# Editing an antibody against an ArsR-type helix-turn-helix protein

The target is an HTH ArsR-type domain-containing protein from Pseudomonadota: MSTANVDQALLKQLQALSNANRLQIMAWILQPREHFEAQIDGDLVDDGVCVGRIVDKIGLSQPTVTAHMKVLADAGLVTSKKIKNWVFYKPVRAELQRFRALINTLPIDQADAN

The starting Fv, numbered sequentially along each chain: VH: DVQLQESGPSLVKPSQTLSLTCSVTGDSIIDEFWSWIRKFPGNRLEYMGYVGDFPLTFYNPSLKSRISITRDTSKNQYYLDLNSVTTEDTATYYCANDKGDYWGQGTLVTVSA VL: DIVLTQSPATLSVTPGNSVSLSCRASQSIDRHLHWYQQKSHESPRLLIKYASKLESGIPSRFRGRGRGTRFRLSINSVETEDFGMYFCQQNYKNPLTFGGGTKLEIK

Structure prediction before any mutation:
Amino acid sequence: MSTANVDQALLKQLQALSNANRLQIMAWILQPREHFEAQIDGDLVDDGVCVGRIVDKIGLSQPTVTAHMKVLADAGLVTSKKIKNWVFYKPVRAELQRFRALINTLPIDQADAN
Amino acid sequence: DVQLQESGPSLVKPSQTLSLTCSVTGDSIIDEFWSWIRKFPGNRLEYMGYVGDFPLTFYNPSLKSRISITRDTSKNQYYLDLNSVTTEDTATYYCANDKGDYWGQGTLVTVSA
Amino acid sequence: DIVLTQSPATLSVTPGNSVSLSCRASQSIDRHLHWYQQKSHESPRLLIKYASKLESGIPSRFRGRGRGTRFRLSINSVETEDFGMYFCQQNYKNPLTFGGGTKLEIK
């Protein structure tokens, strides 16, 4: 990958994940049944995790969580939808799989030339 | 043990810029949002805004054209600049983490000719 | 902006008696309400998050409840250290806003 062809989406995703709160939120919503109780108005997997559940778990204000989620959404890592008056967030698993695949192209297993 | 401490002038003339520093010890400011709040005479509290990791900021719309909140992670400090002050900006200024569980002691700033 | 209206403005109480403070929001804020105590010449102290979650180190005589637009802070058996100002704050929507406060004073 040359600098002229540096994947700008990858760079934006790295920047989005370079915060402890955003990384923690991603880890939770990737395994939502492991971390959240069932929701009344939306399925944890099919619809995503309600912003109020994320706020309760991380202990930040709702506007602060919304700001973090916008960073993740602008990087293509989450999508949102509104059900009634509540916002739900879903991970974009295809983008996360692509992110992981790109990281795996780093030659970290090579010790010396050959 | 997290501690916050405000520093800066106690007296500022009208039309000048009010500049305050919050020094944070006991934890890094890198991942959290950091706020400024002020308390007017008569006990009215006003949330002024926050700074987070770039480019995340929020400024109360009542102050938006006059306020700037910035940070320096190498000094573990964050700052308030409030331009074009009037006597109505006389208040005690507090720095606080955005969660609200750590506050500085507050610094009274008087705006007077 | 979301307006928080606190009542009463002043509450006089003899130590040992119980009190209840009110905070009303101009629109639903679900449970996104915090309570702060501020004594003279001190910074605010967070007592309760999310309407009812007691902060670590806060005595159990403090209790919060409410949801939507109506919230209350109760103090069972008020102690002399409890006198001061009490503020509610909404954490639902920017800008965050505070109520006008209730002064708890000795009768």

Every structure and binding outcome here is computed, and none is measured.

## VH I30R / VL N91I

Problem: Does VH I30R / VL N91I make this binder stickier to the target?

Solution: Yes, it is predicted to be stickier. In CDR-H1, Ile30 only brushes target Asn19, whereas Arg30 hydrogen-bonds to the side chain and backbone of target Ser18. In CDR-L3, Ile91 keeps the packing on target Ser61 and the backbone bond to Gln62. The new bonds may outweigh some VL contacts lost elsewhere, though neither edit is tested alone. This variant becomes the reference.

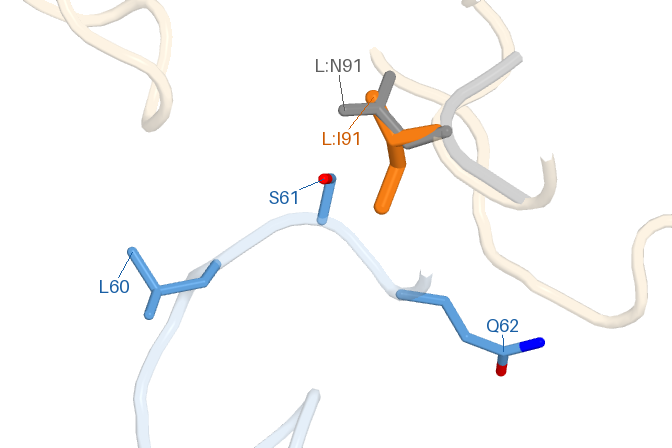
VL N91I beside target Leu60, Ser61 and Gln62, with the old side chain gray, the new one orange and the target blue. The close-ups each come from a single predicted structure, whose polar contacts are dashed; the discussion ignores those that don't recur across predictions.

## VH R30M/L56K

Problem: Is VH R30M/L56K expected to increase affinity?

Solution: No, a large decrease is expected. Met30 cannot reproduce arginine's bonds to target Ser18. In CDR-H2, Leu56 rests against target Val71, but charged Lys56 finds no lasting partner. Either loss could matter.

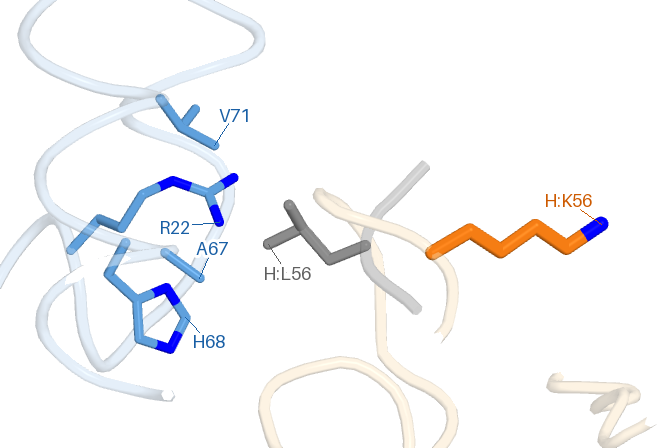
VH L56K near target Arg22, Ala67, His68 and Val71.

## VH D31H / VL I91E

Problem: Should VH D31H / VL I91E be considered a downgrade from the reference?

Solution: Yes, a severe predicted downgrade, with no reliable placement on the target. VH Asp31 normally hydrogen-bonds along target Asn19, Ala20 and Asn21. Histidine may crowd that spot, or Glu91 may bury a charge against target Ser61.

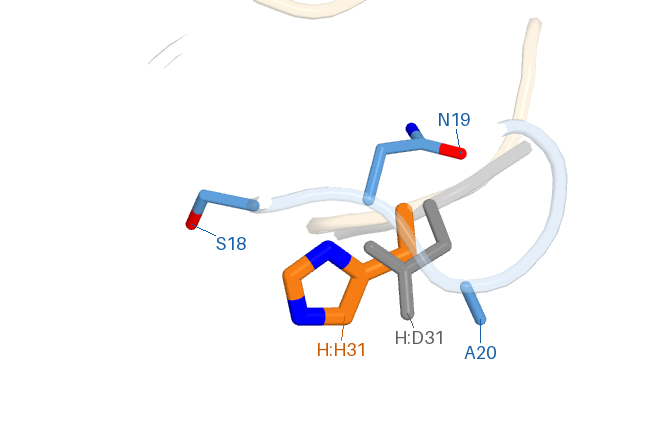
VH D31H laid onto the reference pose, by target Ser18, Asn19 and Ala20.

## VH E32L/D98T

Problem: What is the predicted binding consequence of VH E32L/D98T?

Solution: Decline. It is steep, and the pose becomes uncertain. The edits remove carboxylates that hydrogen-bond to the target, Glu32 to Asn21 and CDR-H3 Asp98 to Thr64. Leucine's side chain cannot hydrogen-bond, and threonine may be a poor substitute.

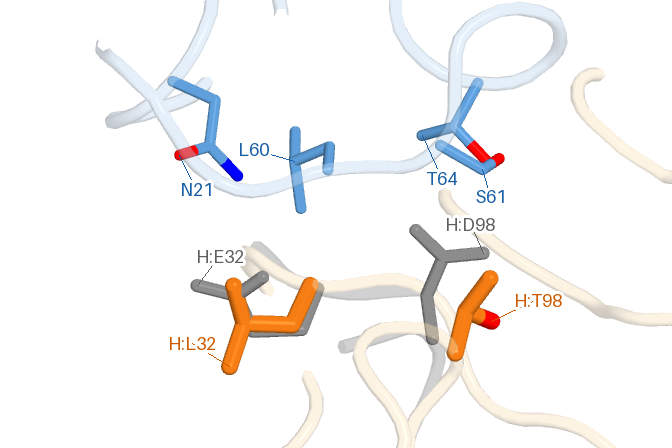
VH E32L/D98T laid onto the reference pose, by target Asn21, Leu60, Ser61 and Thr64.

## VL Y92F

Problem: Would VL Y92F strengthen the binder's grip?

Solution: No, modelled binding stays roughly where it is. Either ring lies against target Gln62, so the hydroxyl appears dispensable. The reference keeps tyrosine.

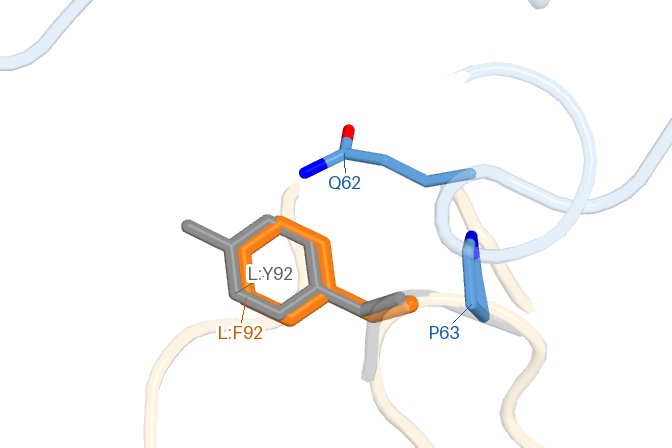
VL Y92F beside target Gln62 and Pro63.

## VH D98A / VL R31L

Problem: Is VH D98A / VL R31L stickier than the reference?

Solution: No, it is predicted to be far less sticky, with no dependable pose. Alanine cannot make Asp98's bond to target Thr64, while Arg31 in CDR-L1 only grazes target Asp56 to begin with. The VH edit is therefore the likelier cause.

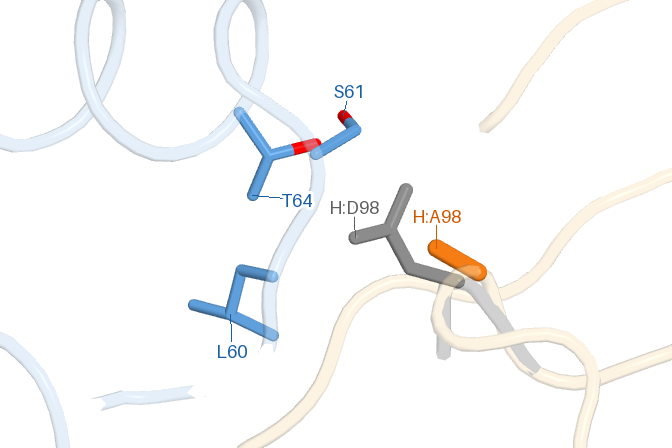
VH D98A laid onto the reference pose, by target Leu60, Ser61 and Thr64.

## VH F33L / VL L96Y

Problem: Should we expect higher affinity from VH F33L / VL L96Y?

Solution: No, we expect much lower affinity, and the binding mode is unresolved. VH Phe33 covers Thr64, Ala67 and His68 on a target helix, and VL Leu96 meets target Pro63. Shrinking the first may leave a gap, and enlarging the second may cause a clash.

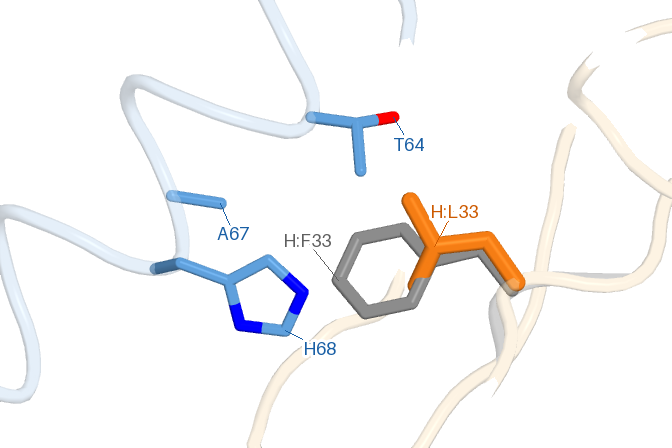
VH F33L laid onto the reference pose, by target Thr64, Ala67 and His68.

## VH F33Y/D53P

Problem: Is VH F33Y/D53P a downgrade?

Solution: Yes, a large one in the prediction, without a credible pose. Proline removes Asp53's salt bridge to target Arg22 and hydrogen bond to Asn19, and may distort CDR-H2. Tyr33 adds a hydroxyl that might not fit against the helix. We cannot separate these effects.

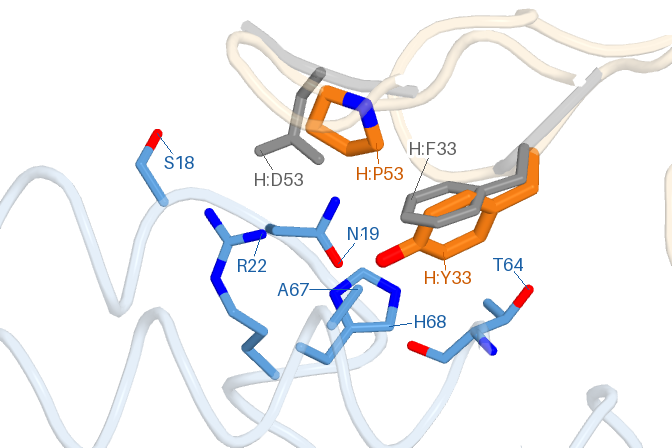
VH F33Y/D53P laid onto the reference pose, by target Ser18, Asn19, Arg22, Thr64, Ala67 and His68.

## VL Y50N

Problem: Which word sums up the predicted effect of VL Y50N on binding?

Solution: Improvement. In CDR-L2, Tyr50 packs against target Val55 and Gly59 and bonds to the Leu60 backbone, while Asn50 merely skims Val55 and Asp56. Those local contacts do not explain the gain. Elsewhere, however, VH Asp98 gains a bond to target Ser61 and contact with Leu60, and VL Asp30 regains target Trp86. Perhaps the smaller residue lets the Fv settle better. This is the new reference.

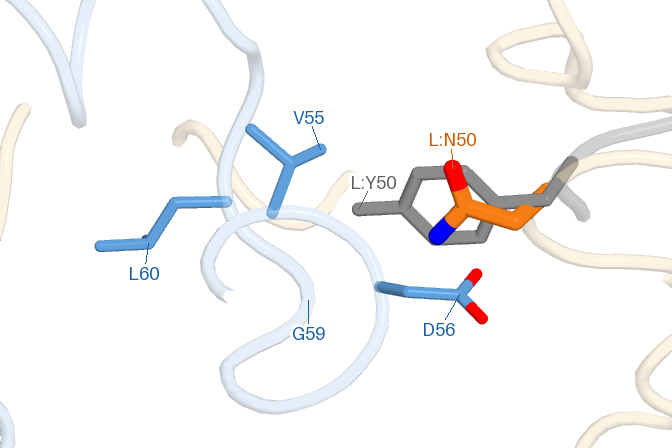
VL Y50N beside target Val55, Asp56, Gly59 and Leu60.

## VH P55E/K99R

Problem: Would VH P55E/K99R tighten the grip on the target?

Solution: Yes, it strengthens predicted binding. Arg99 keeps lysine's packing on target Leu60, and its branched, donor-rich tip adds hydrogen bonds to Asn21 and the Ile58 backbone. Neither Pro55 nor Glu55 holds a target contact, but neighboring Phe54 now meets target Arg22 as Leu56 leaves Val71. Arginine is the more obvious contributor, though glutamate could act through the loop. Both edits join the reference.

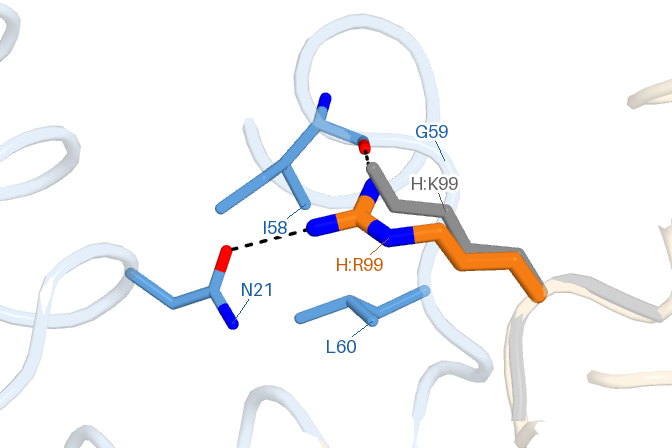
VH K99R beside target Asn21, Ile58, Gly59 and Leu60.

## VL R31L

Problem: Does VL R31L alone make the binder stickier?

Solution: No, it is modelled as about equally sticky and is not kept. Arg31 now forms a salt bridge with target Asp56, yet leucine gives it up at little cost. This supports suspecting VH D98A in the earlier pair, although the reference has since changed.

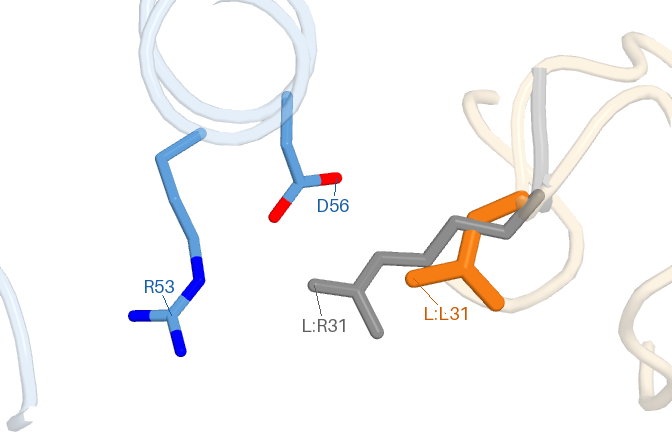
VL R31L near target Arg53 and Asp56.

## VH E32T / VL N50R

Problem: Is affinity expected to rise with VH E32T / VL N50R?

Solution: No, a decrease is expected. VL Arg50 gains a salt bridge to target Asp56, but the shorter VH Thr32 loses the bond to target Asn21, as does VH Arg99. The bonds to Asn21 may be worth more than the new bridge, or bulk at VL position 50 may again be unfavorable.

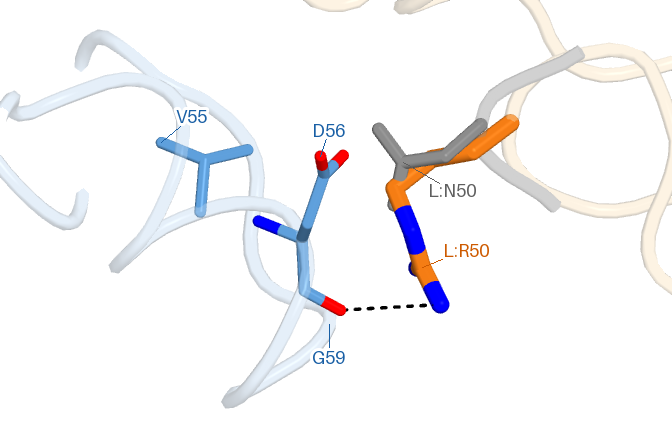
VL N50R beside target Val55, Asp56 and Gly59.

## VH D98G

Problem: Does VH D98G count as a downgrade?

Solution: Yes, a predicted downgrade. Asp98 by now bonds to target Thr64 and to the side chain and backbone of Ser61, and glycine keeps none of this. VH Phe33 also loses target Ala67. This isolated edit suggests the carboxylate matters, in keeping with the variants carrying threonine or alanine here.

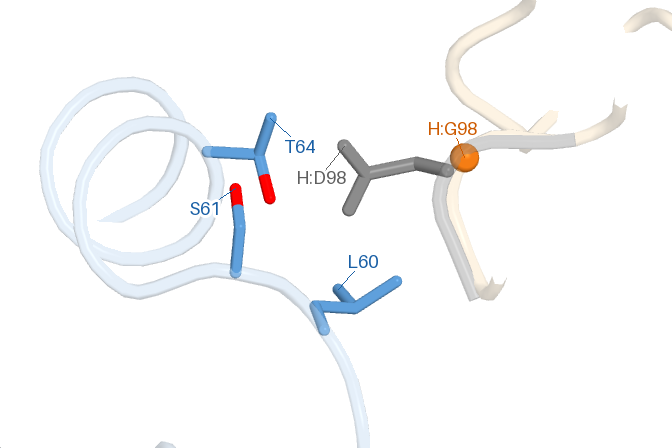
VH D98G beside target Leu60, Ser61 and Thr64.

## VH Y50N / VL K93T

Problem: What binding change is predicted for VH Y50N / VL K93T?

Solution: None. VH Tyr50 only grazes target Pro63, Thr64 and Ala67, and VL Lys93 only brushes Pro63. Their replacements touch just as lightly, so there is probably little to gain or lose. The reference stands.

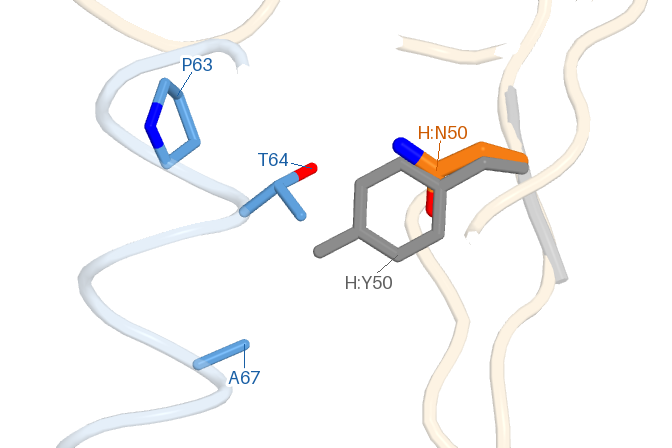
VH Y50N near target Pro63, Thr64 and Ala67.

## VH F33T/R99T

Problem: Would VH F33T/R99T give a firmer grip?

Solution: No, it weakens the modelled grip. Thr33 scarcely reaches the helix that phenylalanine covers. Thr99 still meets target Leu60 but loses the bonds to Asn21 and Ile58, and VH Glu32 also lets go of Asn21. Both replacements seem too short, though their shares are unknown.

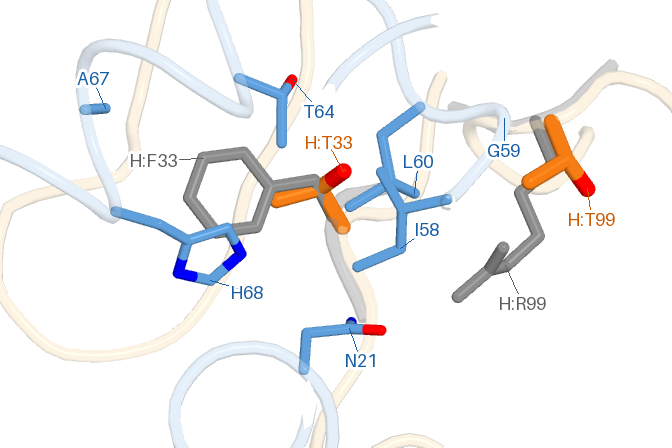
VH F33T/R99T beside target Asn21, Ile58, Gly59, Leu60, Thr64, Ala67 and His68.

## What this target wants

The best design carries VH I30R/P55E/K99R and VL Y50N/N91I, and is predicted to bind far better than the start, with a confident interface: VH: DVQLQESGPSLVKPSQTLSLTCSVTGDSIRDEFWSWIRKFPGNRLEYMGYVGDFELTFYNPSLKSRISITRDTSKNQYYLDLNSVTTEDTATYYCANDRGDYWGQGTLVTVSA VL: DIVLTQSPATLSVTPGNSVSLSCRASQSIDRHLHWYQQKSHESPRLLIKNASKLESGIPSRFRGRGRGTRFRLSINSVETEDFGMYFCQQIYKNPLTFGGGTKLEIK

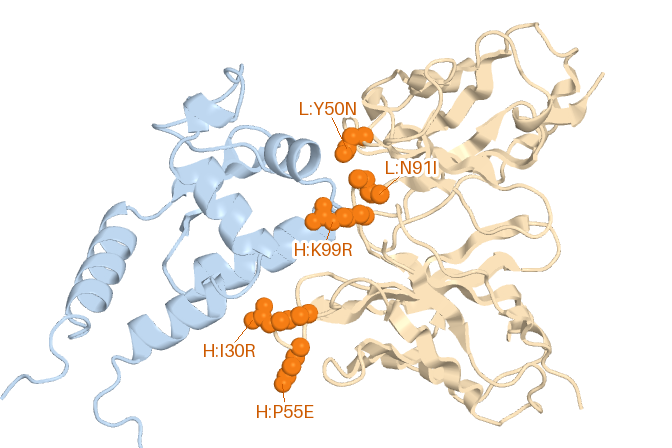
The final complex, with the target pale blue, the binder pale orange and side chains that differ from the start as orange spheres.

The predictions favor polar VH side chains along target Ser18 to Arg22: long donors at Arg30 and Arg99, and acids at Asp31, Glu32 and Asp53. They also favor VH Asp98 against target Ser61 and Thr64. Of these positions, only 98 is tested alone.

On the helix from target Gln62 to Val71, they favor hydrophobic cover from VH Phe33 and Leu56 and VL Ile91 and Leu96, with either tyrosine or phenylalanine at VL position 92. At VL position 50, small asparagine is preferred to tyrosine.

The predictions discourage stripping the VH acids, shrinking VH Phe33 or placing charges at the hydrophobic positions. Salt bridges to target Asp56 appear to offer little in return.